# Reshaping a nanobody against SlyD

The target is the FKBP-type peptidyl-prolyl cis-trans isomerase SlyD from Prevotellaceae.

Target sequence: MDKNTHKLIVVSYELYSVENGEEIFVEKTDEQKPLQFYTGCDMALPAFEKAVKELNTDSEFDFNLSPEEAYGEFNPESVLDLDKTIFSHQGVFDEANVFVDAMLPLQNEKGDRFIGRVLEISDDKVKIDLNHPMAGKTLHFKGRIMENREATEEEVNDFLESMRSHHCGGGCHGGCGGGDSQGNCGCGNNDEGCGCGSGCHS

Starting nanobody, numbered sequentially along the chain: EVQLVESGGGVVQPGGSLRLSCVASRIILGLDSMAWYRQTPGNQRDWLATIDFRDIIDYADSVKGRFTVSRDNAKNTVYLQMNSLRPEDTALYYCRDEWWQYWGQGTLVTVSS

The structures and binding effects here may be plausible, but all are computed rather than measured.

## 1. D32N/D58E

Is predicted binding stronger or weaker with D32N/D58E? Much weaker, so the starting design remains the incumbent, our best so far.

Binder D58, in CDR2, forms a salt bridge with target R113, while D32 in CDR1 only grazes target H132. Glutamate keeps the charge at 58 but adds length, and asparagine removes the charge at 32. The variant cannot be placed reliably on the target, and either substitution could be responsible.

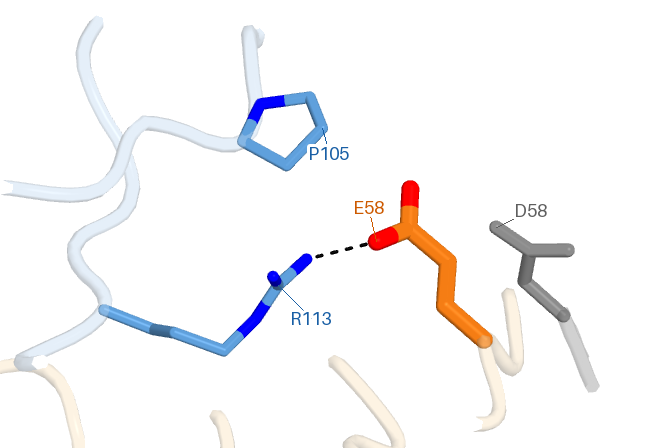
D58E near target P105 and R113, with the old side chain gray, the new one orange and target residues blue. Dashes in these pictures mark polar contacts in a single prediction; the text counts only contacts that most of the models share.

## 2. T50W/E98L/Q101W

What does T50W/E98L/Q101W do to the modelled strength of the complex? It weakens it, and the incumbent stays.

Binder T50 in CDR2 brushes target R113. In CDR3, E98 skims target R113, F114 and I115, and Q101 rests against target F114. Two new tryptophans may be too bulky for this strand, but with no dependable pose, that is a guess.

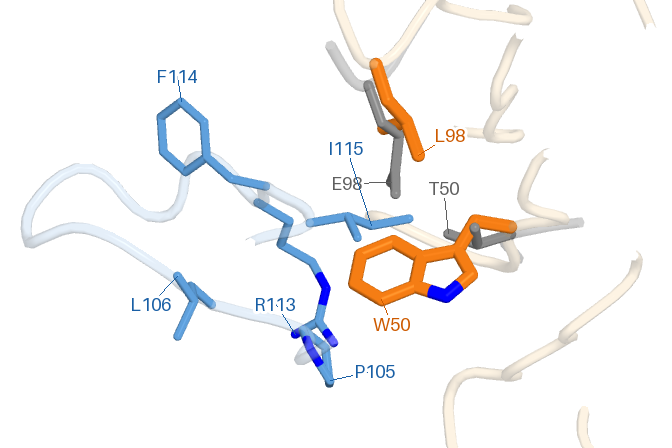
T50W and E98L beside target P105, L106, R113, F114 and I115.

## 3. I28H/E98L/W99F

Would I28H/E98L/W99F be preferred over the incumbent for engaging the target? Yes, it is predicted to bind better, and all three substitutions carry forward.

In CDR1, I28 lies against target F141 and hydrogen-bonds through its backbone to target Y71. Histidine keeps both contacts, nestles among target A44, L45 and F48, and adds hydrogen bonds to target Y13 and the L45 backbone. A compact polar ring seems to suit this greasy pocket with its few polar groups.

In CDR3, L98 settles against target R113 and I115, which glutamate hardly reached. Binder F99 keeps tryptophan's packing with target I115, H132 and P133, trades target M103 for N131, and loses a hydrogen bond to the I115 backbone.

As the binder shifts, its I27, F53 and R54 meet target Y71, P133 and M103, respectively, while its D58 and R96 lose their links to target R113. No single substitution can claim the gain.

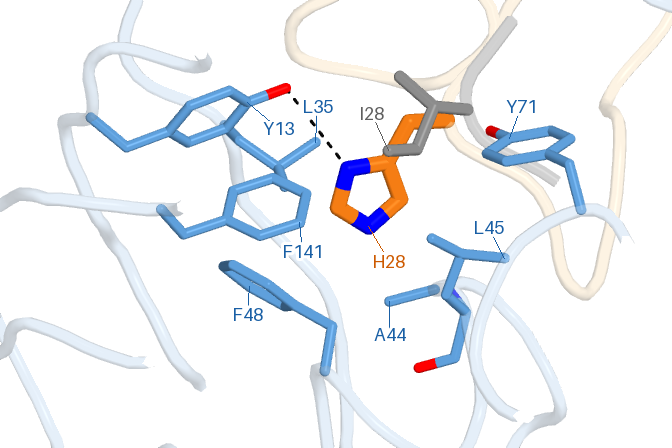
I28H among target Y13, A44, L45, F48, Y71 and F141.

## 4. R54Y

Is R54Y expected to make this binder stickier? No, less sticky, so it is set aside.

Arginine and tyrosine at this CDR2 position both lean on target M103. A positive charge disappears and the pose moves, but the contacts do not explain the decline.

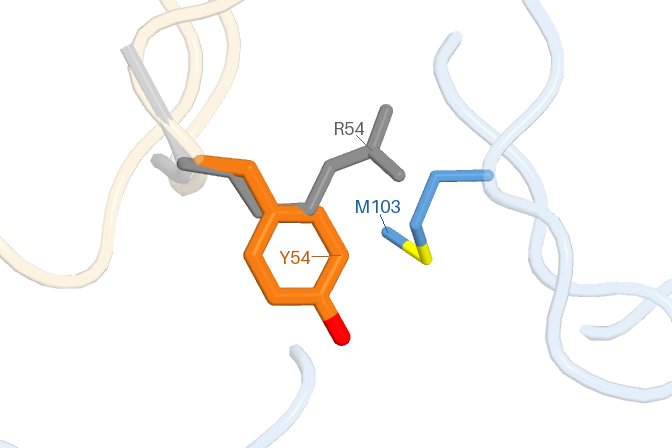
R54Y beside target M103, with the old binder laid onto the new pose.

## 5. L31V

Does L31V tighten or loosen the modelled complex? It loosens it greatly, and the incumbent holds.

Binder L31, in CDR1, touches target L15, E27 and Y71, and its backbone hydrogen-bonds to target H132. Valine is shorter and branches closer to the backbone, which may fit poorly in this particular design. No trustworthy pose emerges to test that idea.

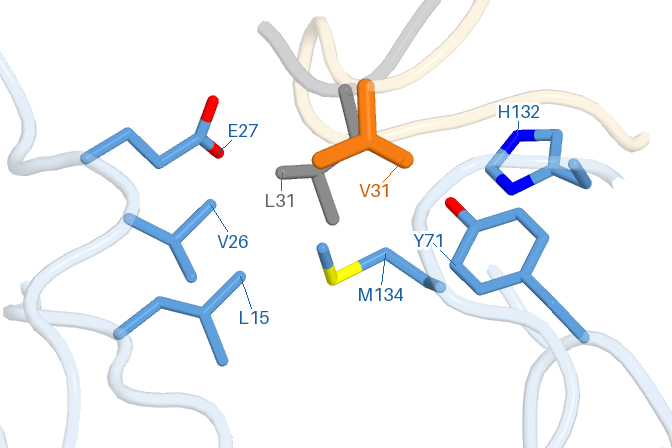
L31V with target L15, V26, E27, Y71, H132 and M134.

## 6. D52T/R54Y

Up, down or flat: where does D52T/R54Y send predicted binding? Up, and the pair joins the incumbent.

In CDR2, D52 has no lasting contact with the target, whereas threonine lightly touches target I115. Binder Y54 takes over arginine's contact with target M103. The pose adjusts, and binder H28 now packs against target Y13 as well as hydrogen-bonding to it.

R54Y alone hurts the same parent in step 4, so D52T makes the difference, at least alongside tyrosine. A neutral side chain is plausibly more comfortable than a carboxylate near the target's hydrophobic I115.

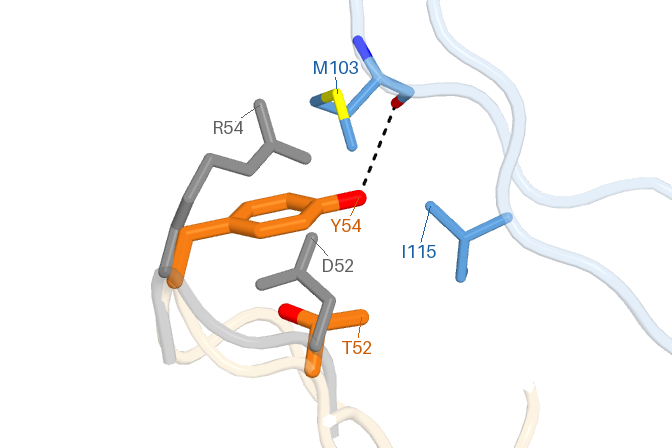
R54Y and D52T beside target M103 and I115.

## 7. I27Y/H28F/Y54V

Which word fits the computed binding of I27Y/H28F/Y54V, stronger or weaker? Weaker, by a wide margin, and none of the three is kept.

Binder F28 still occupies the pocket, among target Y13, L35, L45, F48 and F141, but the hydrogen bonds made by H28 are gone. Binder Y27 gives up isoleucine's contact with target Y71 and only skims target M43, A44 and L45. Binder V54 loses hold of target M103, and the shifted pose breaks a salt bridge between framework D72 and target K33. Any of these losses could contribute.

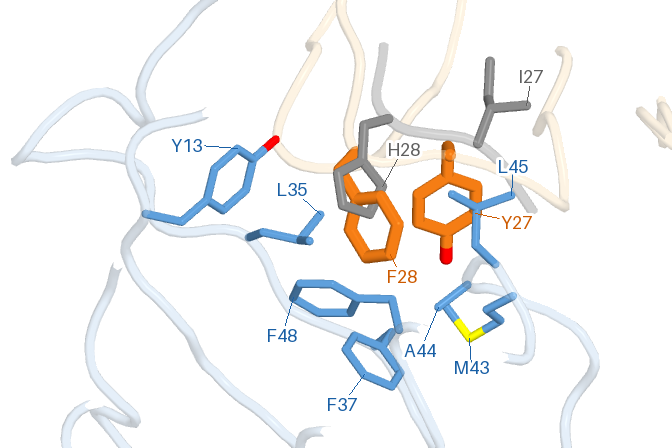
H28F and I27Y among target Y13, L35, M43, A44, L45 and F48.

## 8. Y54M

What does Y54M do to the predicted strength of the complex? It weakens it sharply, so tyrosine stays.

Binder Y54 rests on target M103, and the methionine variant finds no convincing pose. Hydrophobicity alone is apparently not enough here. A flat, rigid ring may give the target's methionine a better surface than another flexible chain does.

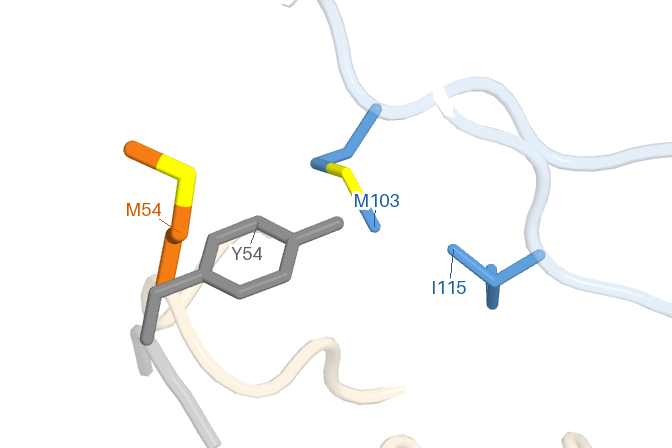
Y54M near target M103 and I115.

## 9. W100F

Would W100F be chosen over the incumbent? Yes, its computed binding is better, and it takes over.

Both rings at this CDR3 position sit against target Y71 and H132. The pose shifts, and the smaller phenylalanine may settle more easily, though the unchanged partners offer no clear explanation.

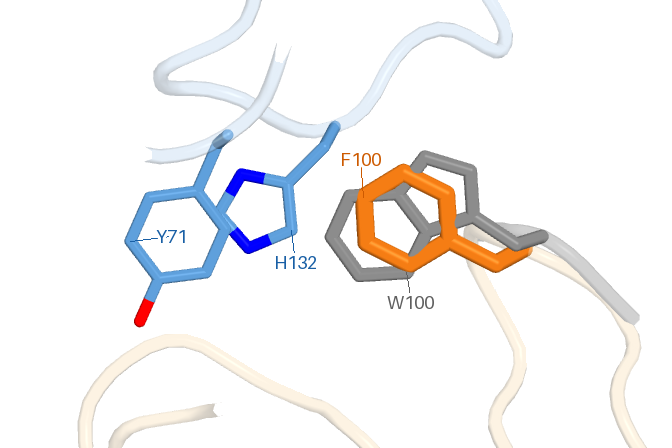
W100F beside target Y71 and H132.

## 10. R96Y

Does R96Y make the binder stickier in the model? No, far less sticky, and arginine is retained.

Binder R96, in CDR3, now forms a salt bridge with target D112. Tyrosine cannot supply that charge and merely brushes target R113. The binder also moves, losing the packing of its H28 against target Y13 and its F53 against target M103, plus the hydrogen bond from its Q101 to the target R113 backbone. The salt bridge may therefore help position all three loops.

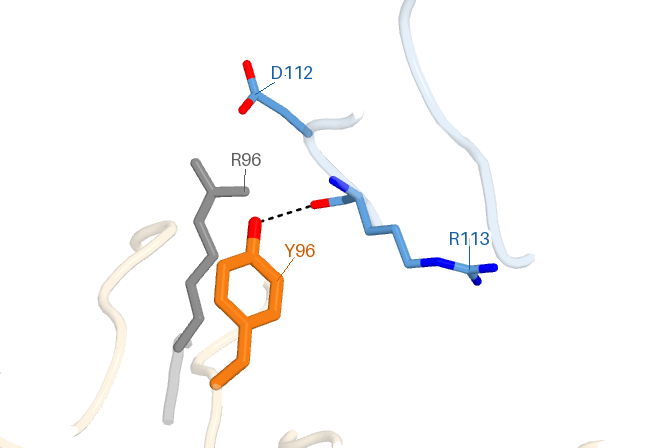
R96Y near target D112 and R113.

## 11. H28Y/F99L

Is the computed complex tighter or looser with H28Y/F99L? Much looser, so both are dropped.

Tyrosine may be too long to reproduce the hydrogen bonds from binder H28 to target Y13 and L45. Leucine at 99 removes the ring that lies against target I115, H132 and P133. The variant has no reliable placement, and the two effects cannot be separated.

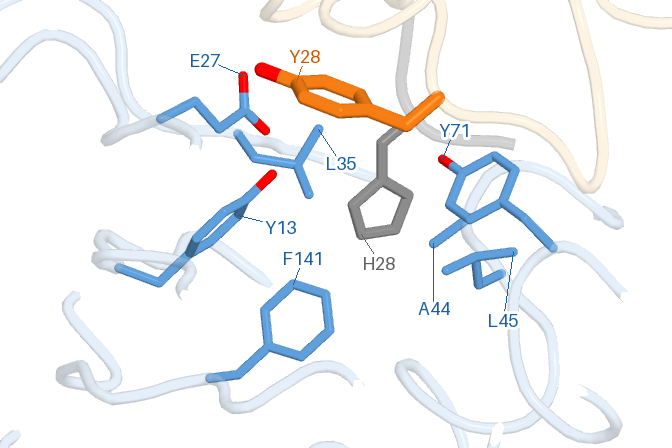
H28Y near target Y13, A44, L45, Y71 and F141, with the variant laid onto the earlier design's pose.

## 12. L98I/F100H

Does expected binding go up, go down or stay flat with L98I/F100H? Steeply down, leaving the incumbent in place.

Binder L98 contacts target R113 and I115, and binder F100 contacts target Y71 and H132. Isoleucine moves a branch point, while histidine brings a smaller, more polar ring. With no credible pose, the contacts cannot tell us which matters.

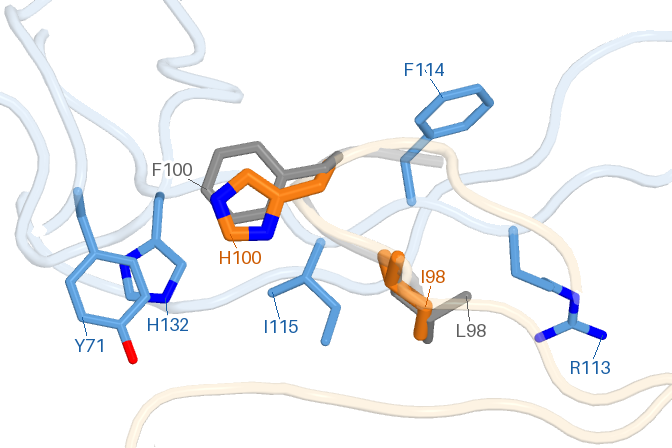
L98I and F100H with target Y71, R113, F114, I115 and H132.

## 13. S33H/D58Y/F100S

Stronger or weaker: how is S33H/D58Y/F100S predicted to bind? Far weaker, and nothing carries forward.

Binder S33 and D58 only graze the target, whereas H33 packs against target I115, and Y58 meets target P105 and hydrogen-bonds to the M103 backbone. In the altered pose, binder L29, D32 and T50 also gain contacts.

However, serine at 100 lets go of target Y71 and H132. Binder I27 loses target Y71 too, and binder R26 loses target P46 and its backbone hydrogen bond to target M43. The losses seem to outweigh the gains. Together with step 12, this hints that position 100 needs a hydrophobic ring, though neither step isolates it.

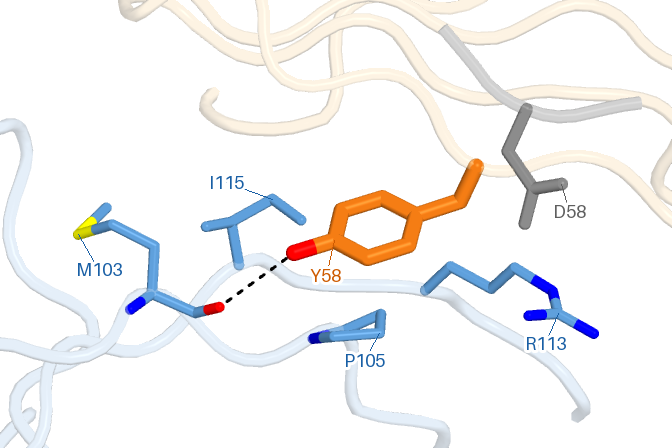
D58Y among target M103, P105, R113 and I115.

## 14. L31V/L98I

What does L31V/L98I do to the computed strength of the complex? It strengthens it, and this variant becomes the incumbent.

Binder V31 keeps its contact with target Y71 and its backbone hydrogen bond to target H132, but packs against target H132 and M134 in place of L15 and E27. Binder I98 keeps target I115 and swaps R113 for F114. The pose shifts, bringing binder T52 snugly against target I115.

Both substitutions appear in earlier variants that fare badly, L31V on its own. The binder has since acquired D52T, R54Y and W100F, so valine's fit probably depends on those, on I98, or on both.

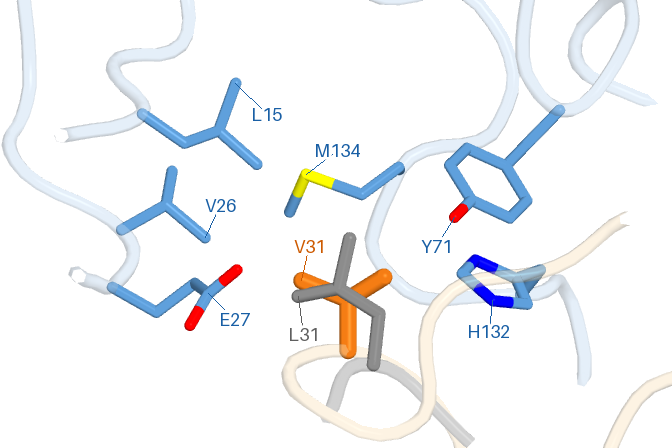
L31V with target L15, V26, E27, Y71, H132 and M134.

## 15. F99H/Q101L

Would F99H/Q101L be favored for engaging the target? No, the incumbent is predicted to bind far better and stays.

Histidine puts polar atoms where binder F99 meets target I115, H132 and P133. Binder Q101 touches target F114 and hydrogen-bonds to the R113 backbone, a bond that a leucine side chain cannot make. Either change could explain why no secure pose appears.

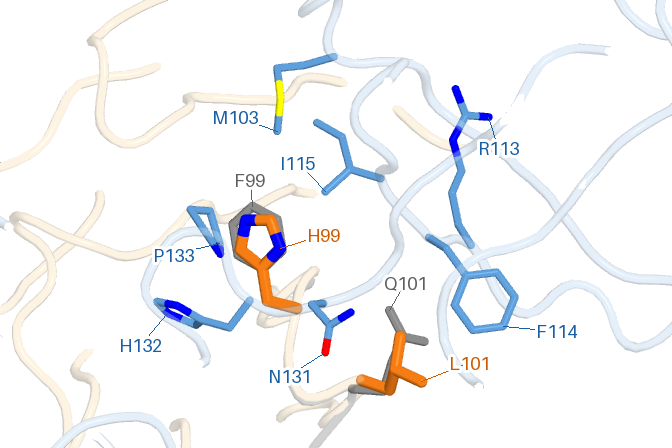
F99H and Q101L near target R113, F114, I115, H132 and P133.

## 16. R26Y/F99M

Is R26Y/F99M predicted to make the binder stickier? No, much less sticky, so the incumbent stands.

Binder R26, in CDR1, forms a salt bridge with target D42, packs against target D42 and P46, and pairs backbone to backbone with target D42 and M43. Tyrosine removes its charge, while methionine at 99 removes the ring beside target I115, H132 and P133. The variant's pose is uncertain, and neither loss can be singled out.

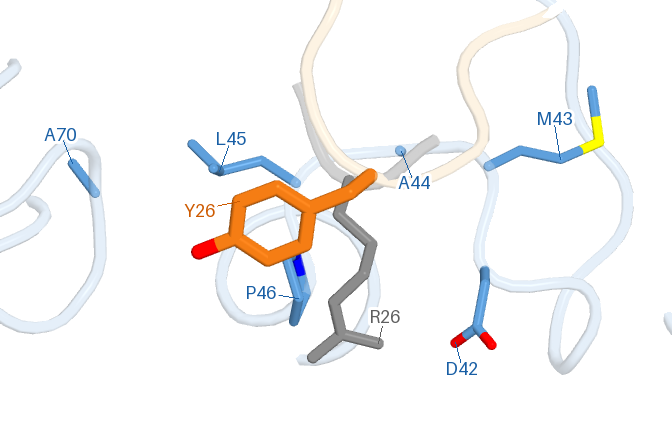
R26Y near target D42, M43 and P46, with the variant laid onto the earlier design's pose.

## What this target wants

The best design comes from step 14 and is predicted to bind far better than the start, with a confidently modelled interface. It carries I28H/L31V/D52T/R54Y/E98I/W99F/W100F.

Final sequence: EVQLVESGGGVVQPGGSLRLSCVASRIHLGVDSMAWYRQTPGNQRDWLATITFYDIIDYADSVKGRFTVSRDNAKNTVYLQMNSLRPEDTALYYCRDIFFQYWGQGTLVTVSS

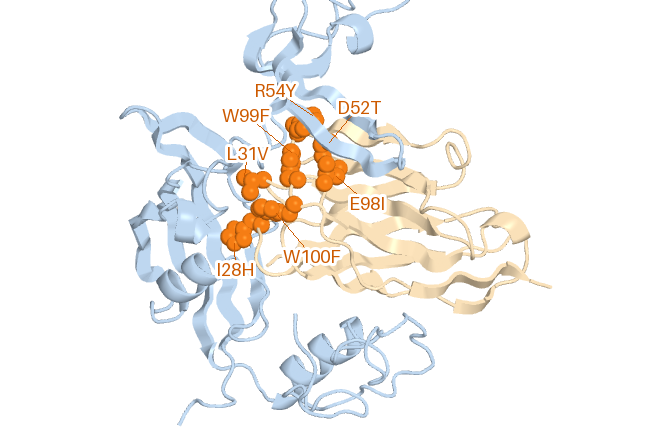
The whole final complex, with the target pale blue, the binder pale orange and side chains that differ from the start as orange spheres.

In CDR1, the predictions favor histidine at 28, which both fills the pocket around target Y13, L45 and F141 and hydrogen-bonds within it. Position 31 takes an aliphatic side chain whose best size depends on the rest of the binder.

In CDR3, they favor a branched hydrophobic residue at 98 and phenylalanines at 99 and 100, together covering target Y71, F114, I115, H132 and P133. Binder Q101 adds a hydrogen bond to the target backbone. In CDR2, they favor threonine at 52 paired with tyrosine at 54, facing target I115 and M103.

Around these contacts, binder R26, D58, D72 and R96 pair with target D42, R113, K33 and D112, respectively, while framework V5 and V23 rest on target M163.

The clearest things to avoid are trading binder R96 for tyrosine and Y54 for methionine, since each alone causes a large predicted loss. Replacing binder R26, H28 or Q101, or putting nonaromatic or polar side chains at 99 and 100, also looks unfavorable, though that evidence comes only from combined substitutions.